Interviewer: How does a small protein grip a site that mixes an exposed strand edge, greasy side chains and scattered charges? The target is L-carnitine dehydrogenase from Alphaproteobacteria.

Its sequence: MQIDAPLEIYSATVRPEWIDYNGHMNVAYYLMAADHAMDAFGSLIGIGESYTQATNKSTFALDTRIVYLRELVSDAPFRVTAQLVAFDAKRMHVCLHLLHGEEGWISALSEWVLVHVDLGARRSESMPDETLAKLRDIMAAHEGLGRHQALARPFGLLGDSK

The starting minibinder: RSLLDIMQDVIAQFQEPGLVIDTSKSEPRLFFEDGALVIEFDATWPDSRGRPRRVRMRIIVERMEDGKVRELAITYLDR

Folding the sequences together gives this model.
Amino acid sequence: MQIDAPLEIYSATVRPEWIDYNGHMNVAYYLMAADHAMDAFGSLIGIGESYTQATNKSTFALDTRIVYLRELVSDAPFRVTAQLVAFDAKRMHVCLHLLHGEEGWISALSEWVLVHVDLGARRSESMPDETLAKLRDIMAAHEGLGRHQALARPFGLLGDSK
Amino acid sequence: RSLLDIMQDVIAQFQEPGLVIDTSKSEPRLFFEDGALVIEFDATWPDSRGRPRRVRMRIIVERMEDGKVRELAITYLDR
Repeated sequence: MQIDAPLEIYSATVRPEWIDYNGHMNVAYYLMAADHAMDAFGSLIGIGESYTQATNKSTFALDTRIVYLRELVSDAPFRVTAQLVAFDAKRMHVCLHLLHGEEGWISALSEWVLVHVDLGARRSESMPDETLAKLRDIMAAHEGLGRHQALARPFGLLGDSK
Repeated sequence: RSLLDIMQDVIAQFQEPGLVIDTSKSEPRLFFEDGALVIEFDATWPDSRGRPRRVRMRIIVERMEDGKVRELAITYLDR
């Protein structure tokens, strides 16, 4: 199976209600868009909504950083790409680029550390073996990707090895 | 342009997509740490599937330019 590098995992259009008083996309709606992208990523690796419904297990964000480079305006198309940066048995570090959907420039960069949790027990636990196998395949496909210079500061599994 | 105004603006922007601040145990806090403005509060935030998550959010405003936020860091603590 061909794995895109980076993954093209989400797209939408900036809605008018997402616009702040300056006519630009609200800083928190960038995080909402990124959260939708992370849900799509979860589905791709077999731990999305149907998995949660069947098992009562999910992923939670532990840490996020977001860098705002160039504002989107109302009705702008956008797309989100995902790069798997690192993972272990319980956690994933994913870098997202939010791009203008037609013009291709990067509007925002975000990085997410997520942990797999049992919602009933309220404890972290290892991801399923099938999911870990998919993550290994994605990691192999993404190892050659570079990182944007605005992400030079240590973060997630690269900056905090514990 | 006051620090309180910045905090209120950041919080208001997060409330637009559905963040609900919980003041039952503590009020929002505003302080500096390592030269960065920190905003801390308890909240409920729906995930992309609409499931509420109760968290203590710690939002660090890492960089601003011309009154605009350019970089945020966010830590989510359960409980």

Designer: It has to satisfy backbone hydrogen bonds while matching each patch's chemistry. Every structure and change in binding here is computed, not measured.

Interviewer: What happens with the binder replacements F14Q, E16F and I74M?

Designer: In the helix, F14 touches target A28 and L31, and E16's backbone bonds to target Y29. On strand 4, I74 meets target L31 and pairs backbones with T64. Predicted affinity decreases sharply, and no reliable pose emerges. Disturbed nonpolar packing is plausible, but no single replacement can be blamed.

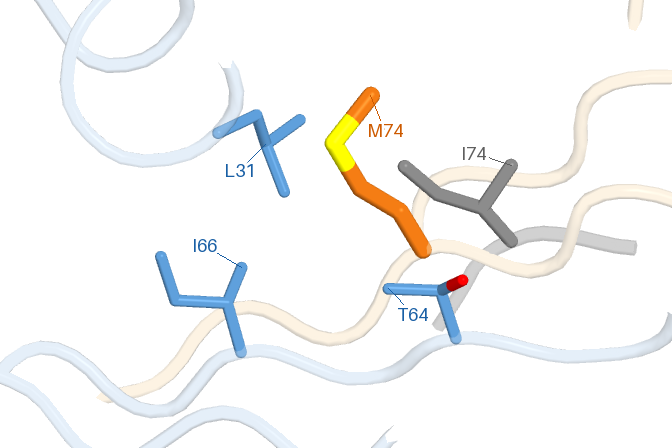
I74M near target L31, T64 and I66, with the old side chain gray, the new orange and target residues blue. Only one of the repeated predictions is pictured each time, with dashes for its possible hydrogen bonds; only those that persist from model to model count as bonds in the text.

Interviewer: And R51Q, R53F and E62Y, on strand 3?

Designer: R51 grazes target T52, R53 contacts target F60 and A61's backbone, and E62 salt-bridges target R153. Predicted affinity is about the same, so the starting design stays. Q51 and F53 disengage, while Y62 lies against R153. New contacts, including binder R79 with F60, may compensate.

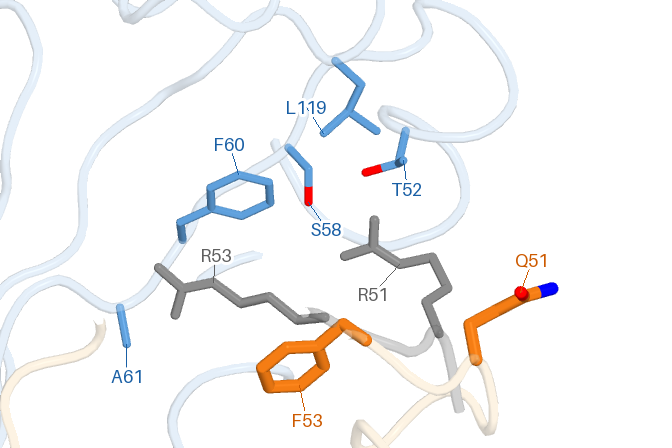
R53F and R51Q near target T52, F60 and A61.

Interviewer: What about R49W, R51H and E62R?

Designer: Loop residue R49 salt-bridges target D39 and touches E49; the others meet target T52 and R153. Predicted affinity holds level. W49 rests against both acids, H51 has no steady partner, and R62 approaches the like-charged R153, suggesting neither salt bridge is essential.

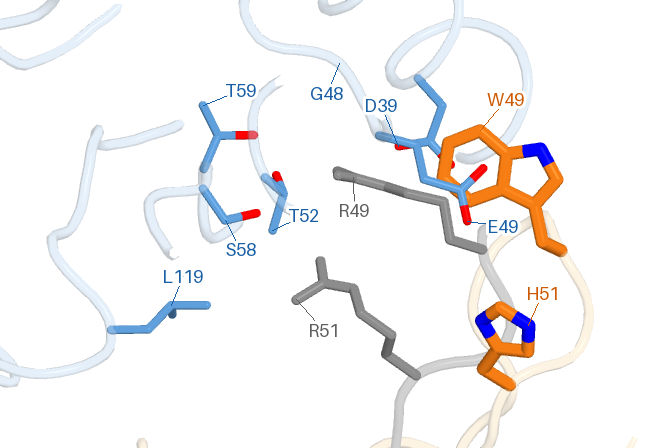
R49W and R51H near target D39, E49 and T52.

Interviewer: What does Y76F do alone?

Designer: Y76, on strand 4, lies along target A61 through T64, pairing backbones with L62 and hydrogen-bonding to T64. Predicted affinity increases, making this mutant the best design so far. F76 keeps the packing and backbone pairing without the T64 bond, and binder R51 gains target T59 and F60. Perhaps the hydroxyl's bond does not repay the cost of removing it from water.

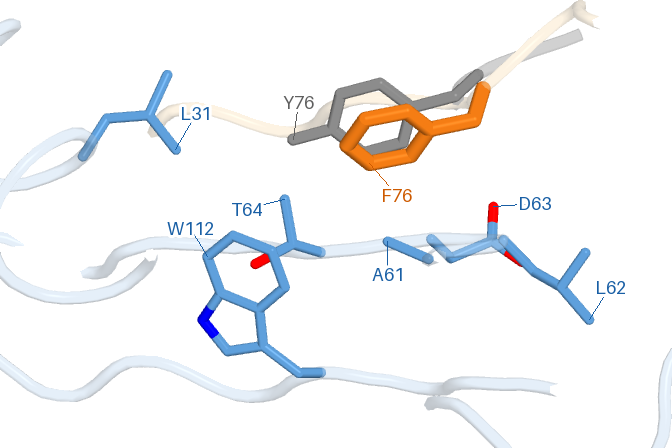
Y76F near target A61, L62, D63 and T64.

Interviewer: Building on that, F14S, S48V and R49Y?

Designer: F14 touches target V27 and A28. Loop residue S48 meets target D35 and H36, and R49 reaches target D39, E49, T52 and S58. There is a large decrease in predicted affinity. S14 and V48 hardly reach the target, Y49 keeps only E49, and neighboring helix contacts loosen. Both mutants lacking F14 fare badly, which hints that its ring matters, though neither isolates it.

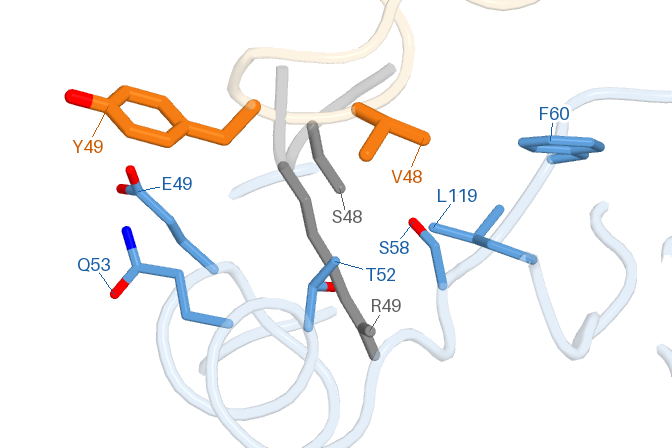
R49Y and S48V near target E49, T52 and S58, with the old binder laid onto the new pose.

Interviewer: How about P17A with R79F?

Designer: P17, in the helix, touches target A28 and Y29; terminal R79 has no stable partner. Predicted affinity increases, and both replacements carry forward. A17 retains Y29, F79 settles against target F60, and binder Q13 and F14 gain contacts. Aromatic packing or a better seated helix could be responsible.

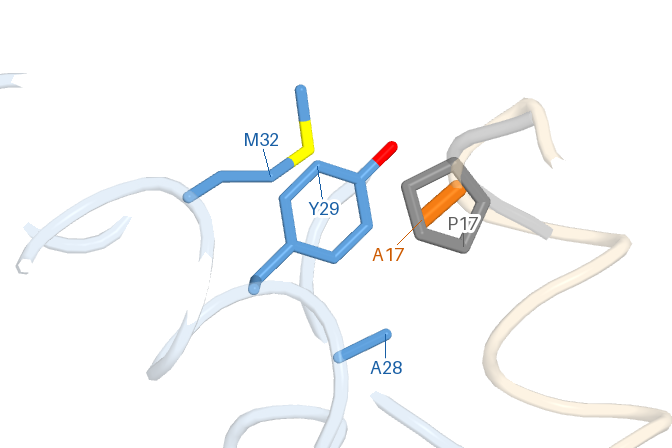
P17A near target A28, Y29 and M32.

Interviewer: And A73F?

Designer: A73, on strand 4, only brushes target T64 and R65. Predicted affinity is essentially unchanged, so alanine stays. The ring reaches target D63 and F155, but this extra contact apparently offers no net gain.

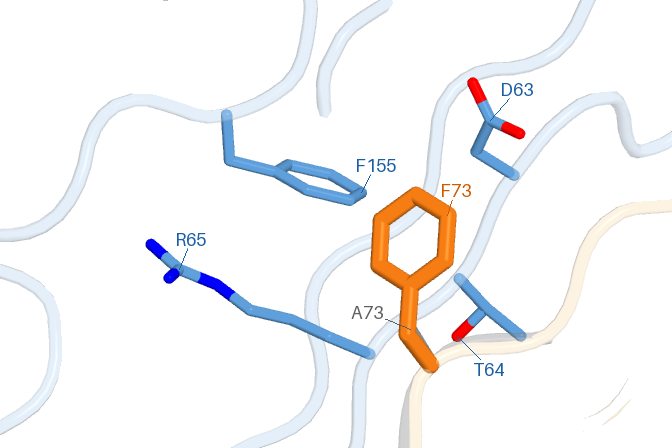
A73F near target D63, R65 and F155.

Interviewer: What follows from E62Y and I74H?

Designer: E62 touches target R153, while I74 sits against target L31 and T64, bonding to the latter's backbone. Predicted affinity decreases steeply. Y62 loses contact, H74 loses the backbone pairing, and binder L72 leaves target Y68. Since E62Y is tolerated in an earlier mutant, the likelier cause is polar histidine in a nonpolar spot.

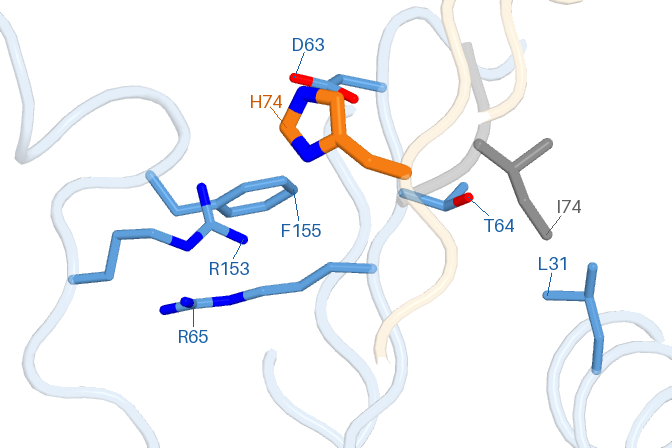
I74H near target L31, D63 and T64.

Interviewer: What about V69I?

Designer: V69, on strand 4, skims target V27 and Y68. Predicted affinity hardly moves, and valine remains. I69 leans more fully on Y68, but binder R70 loses its salt bridge to target E71, possibly offsetting that.

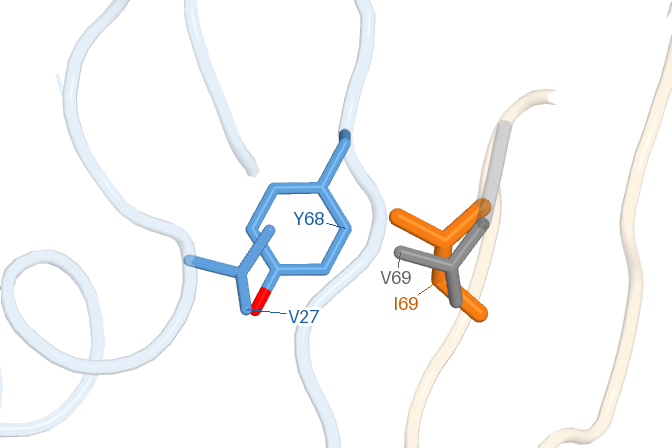
V69I near target V27 and Y68.

Interviewer: And L72D with T75H, on the same strand?

Designer: L72 pairs backbones with target I66 and touches Y68; T75 hydrogen-bonds to target D63. Predicted affinity decreases greatly. With no dependable pose, I can only infer that a charge is costly where leucine meets an aromatic ring. T75H may contribute too.

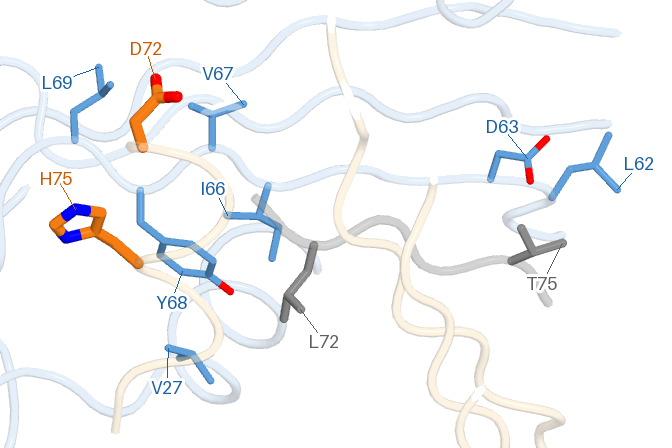
L72D and T75H near target D63, I66 and Y68, with the mutant laid onto the earlier design's pose.

Interviewer: How do R49Y, K68Q and E71D fare?

Designer: All three original residues form salt bridges: R49 with target E49, K68 with target E71, and the binder's own E71 with target R65 and R153. Predicted affinity stays similar, and none is kept. Of those bridges, only the one to R153 survives, so the others probably add little, as is common for ion pairs near water.

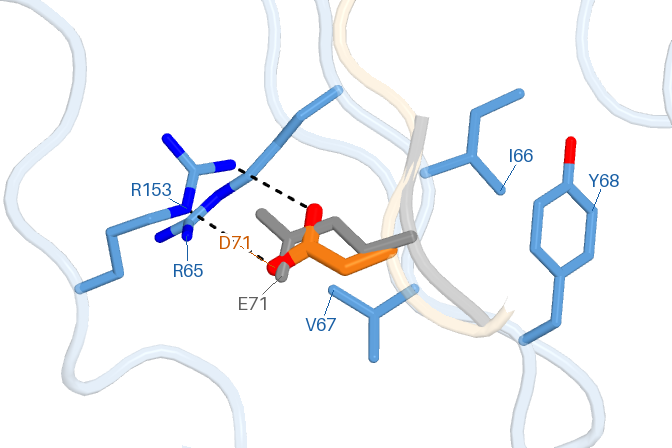
Binder E71D near target R65, V67 and R153.

Interviewer: What about E16H, R63P and M64E?

Designer: E16 now only grazes target N26 and Y29. In a loop, R63 brushes target V67, and M64 has no lasting contact. Here predicted affinity increases, and all three join the best design so far. H16 lies against Y29 and hydrogen-bonds to it, while P63 and E64 stay clear of the target. Histidine offers the visible explanation, but an effect on the loop remains possible.

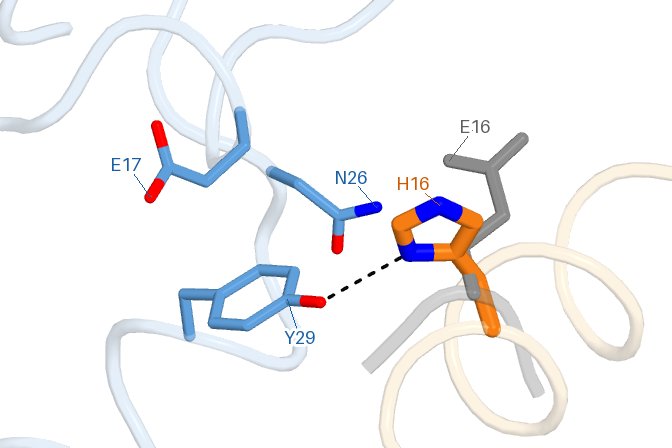
E16H near target E17, N26 and Y29.

Interviewer: Then L3P, S48A and A73F?

Designer: L3, in the helix, has no regular target partner. S48 touches target D35 and H36, and A73 skims target T64 and R65. Predicted affinity decreases. A48 keeps D35 and F73 reaches target R65, R153 and F155, but binder H16 loses target Y29. Proline may disturb the helix, since it cannot donate a backbone hydrogen bond.

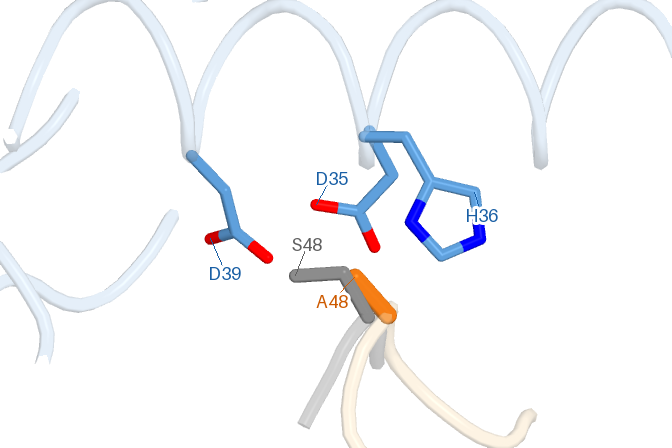
S48A near target D35, H36 and D39.

Interviewer: And S48A by itself?

Designer: S48 bonds to target D35 through its backbone and also touches H36. Predicted affinity is about level, so serine stays. Alanine preserves those contacts and adds target D39. The hydroxyl seems dispensable, which points further toward L3P in the previous mutant.

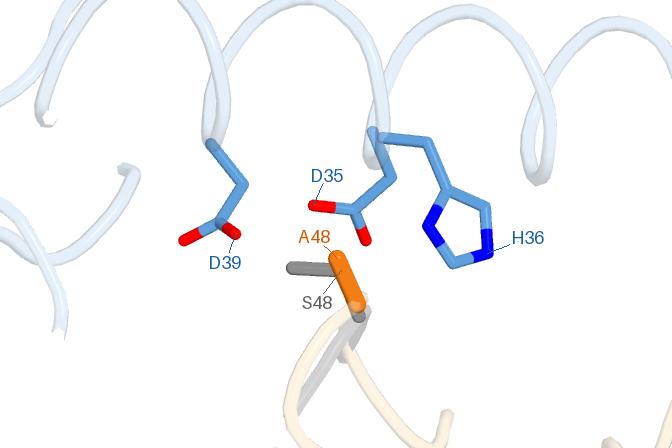
S48A beside target D35, H36 and D39.

Interviewer: What of A73F with I74V?

Designer: A73 lightly contacts target T64 and R65; I74 rests on target L31 and T64. There is no appreciable change in predicted affinity, and neither is adopted. F73 meets R65, while V74 preserves packing and backbone pairing, probably because valine is also nonpolar and beta-branched, a shape that suits strands.

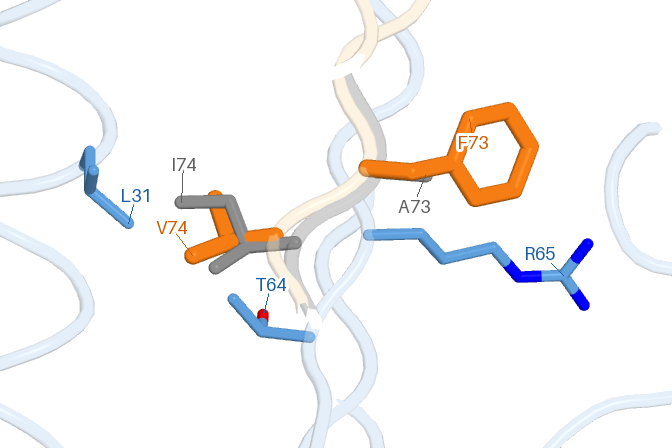
I74V and A73F near target L31, T64 and R65.

Interviewer: How about H16K, S48A and I74V?

Designer: H16 engages target Y29, S48 target D35 and H36, and I74 target L31 and T64. Predicted affinity remains comparable, so nothing carries forward. K16 bonds to target E17's backbone and, through its own backbone, to Y29, perhaps replacing histidine's contribution. A48 keeps the loop's contacts, and V74 holds T64 but not L31.

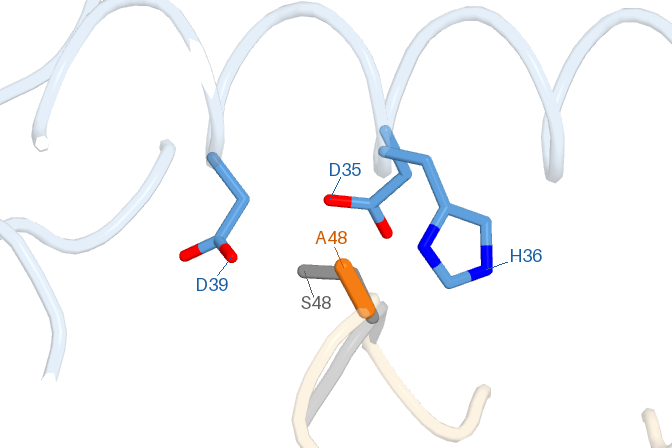
S48A with target D35, H36 and D39.

Interviewer: And I74V alone?

Designer: I74 again touches target L31 and pairs with T64. Predicted affinity is effectively unchanged, and isoleucine stays. Valine gives up L31 but keeps the backbone bond, suggesting that strand pairing matters more here than side-chain reach.

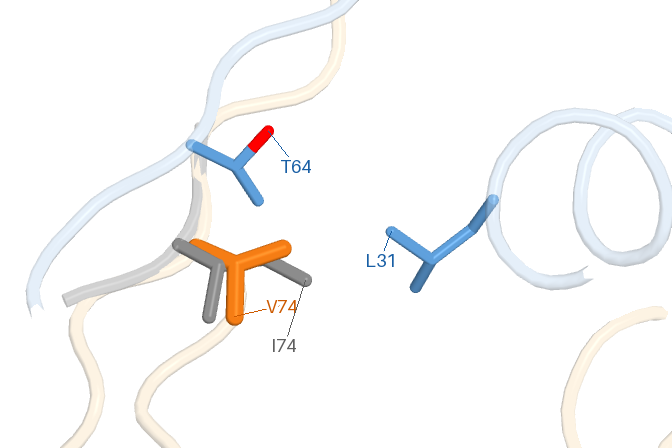
I74V near target L31 and T64.

Interviewer: Which design is best overall?

Designer: The one carrying E16H, P17A, R63P, M64E, Y76F and R79F. Its predicted affinity is far above the starting design's, and its interface is modelled with confidence.

Its sequence: RSLLDIMQDVIAQFQHAGLVIDTSKSEPRLFFEDGALVIEFDATWPDSRGRPRRVRMRIIVEPEEDGKVRELAITFLDF

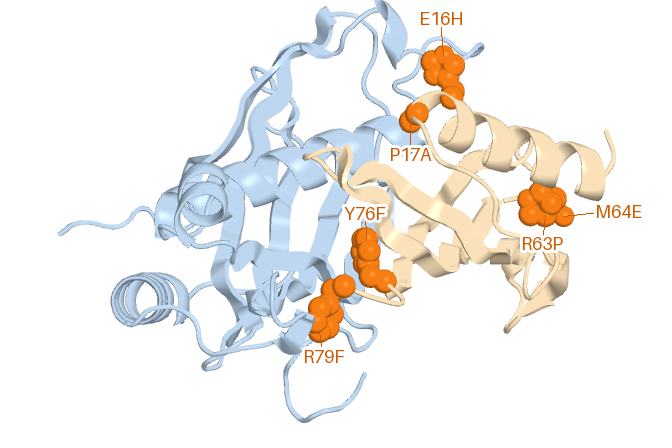
The final complex, with the target pale blue, the binder pale orange and side chains that differ from the start as orange spheres.

Interviewer: So what does this target want from a binder?

Designer: The predictions favor a strand whose positions 70, 72, 74 and 76 pair with target Y68, I66, T64 and L62. That strand does well with leucine at 72, isoleucine or valine at 74, and phenylalanine over tyrosine at 76, the only gain traced to a single replacement. With less certainty, they favor binder F14 against target V27 and A28, histidine or lysine at 16 and alanine at 17 beside target Y29, and binder F79 on target F60.

The salt bridges tested appear negotiable, and extra bulk at binder 69 or 73 brings no predicted benefit. Judging from combined replacements, avoid polar or charged side chains at binder 14, 72 and 74, and proline at position 3 of the helix.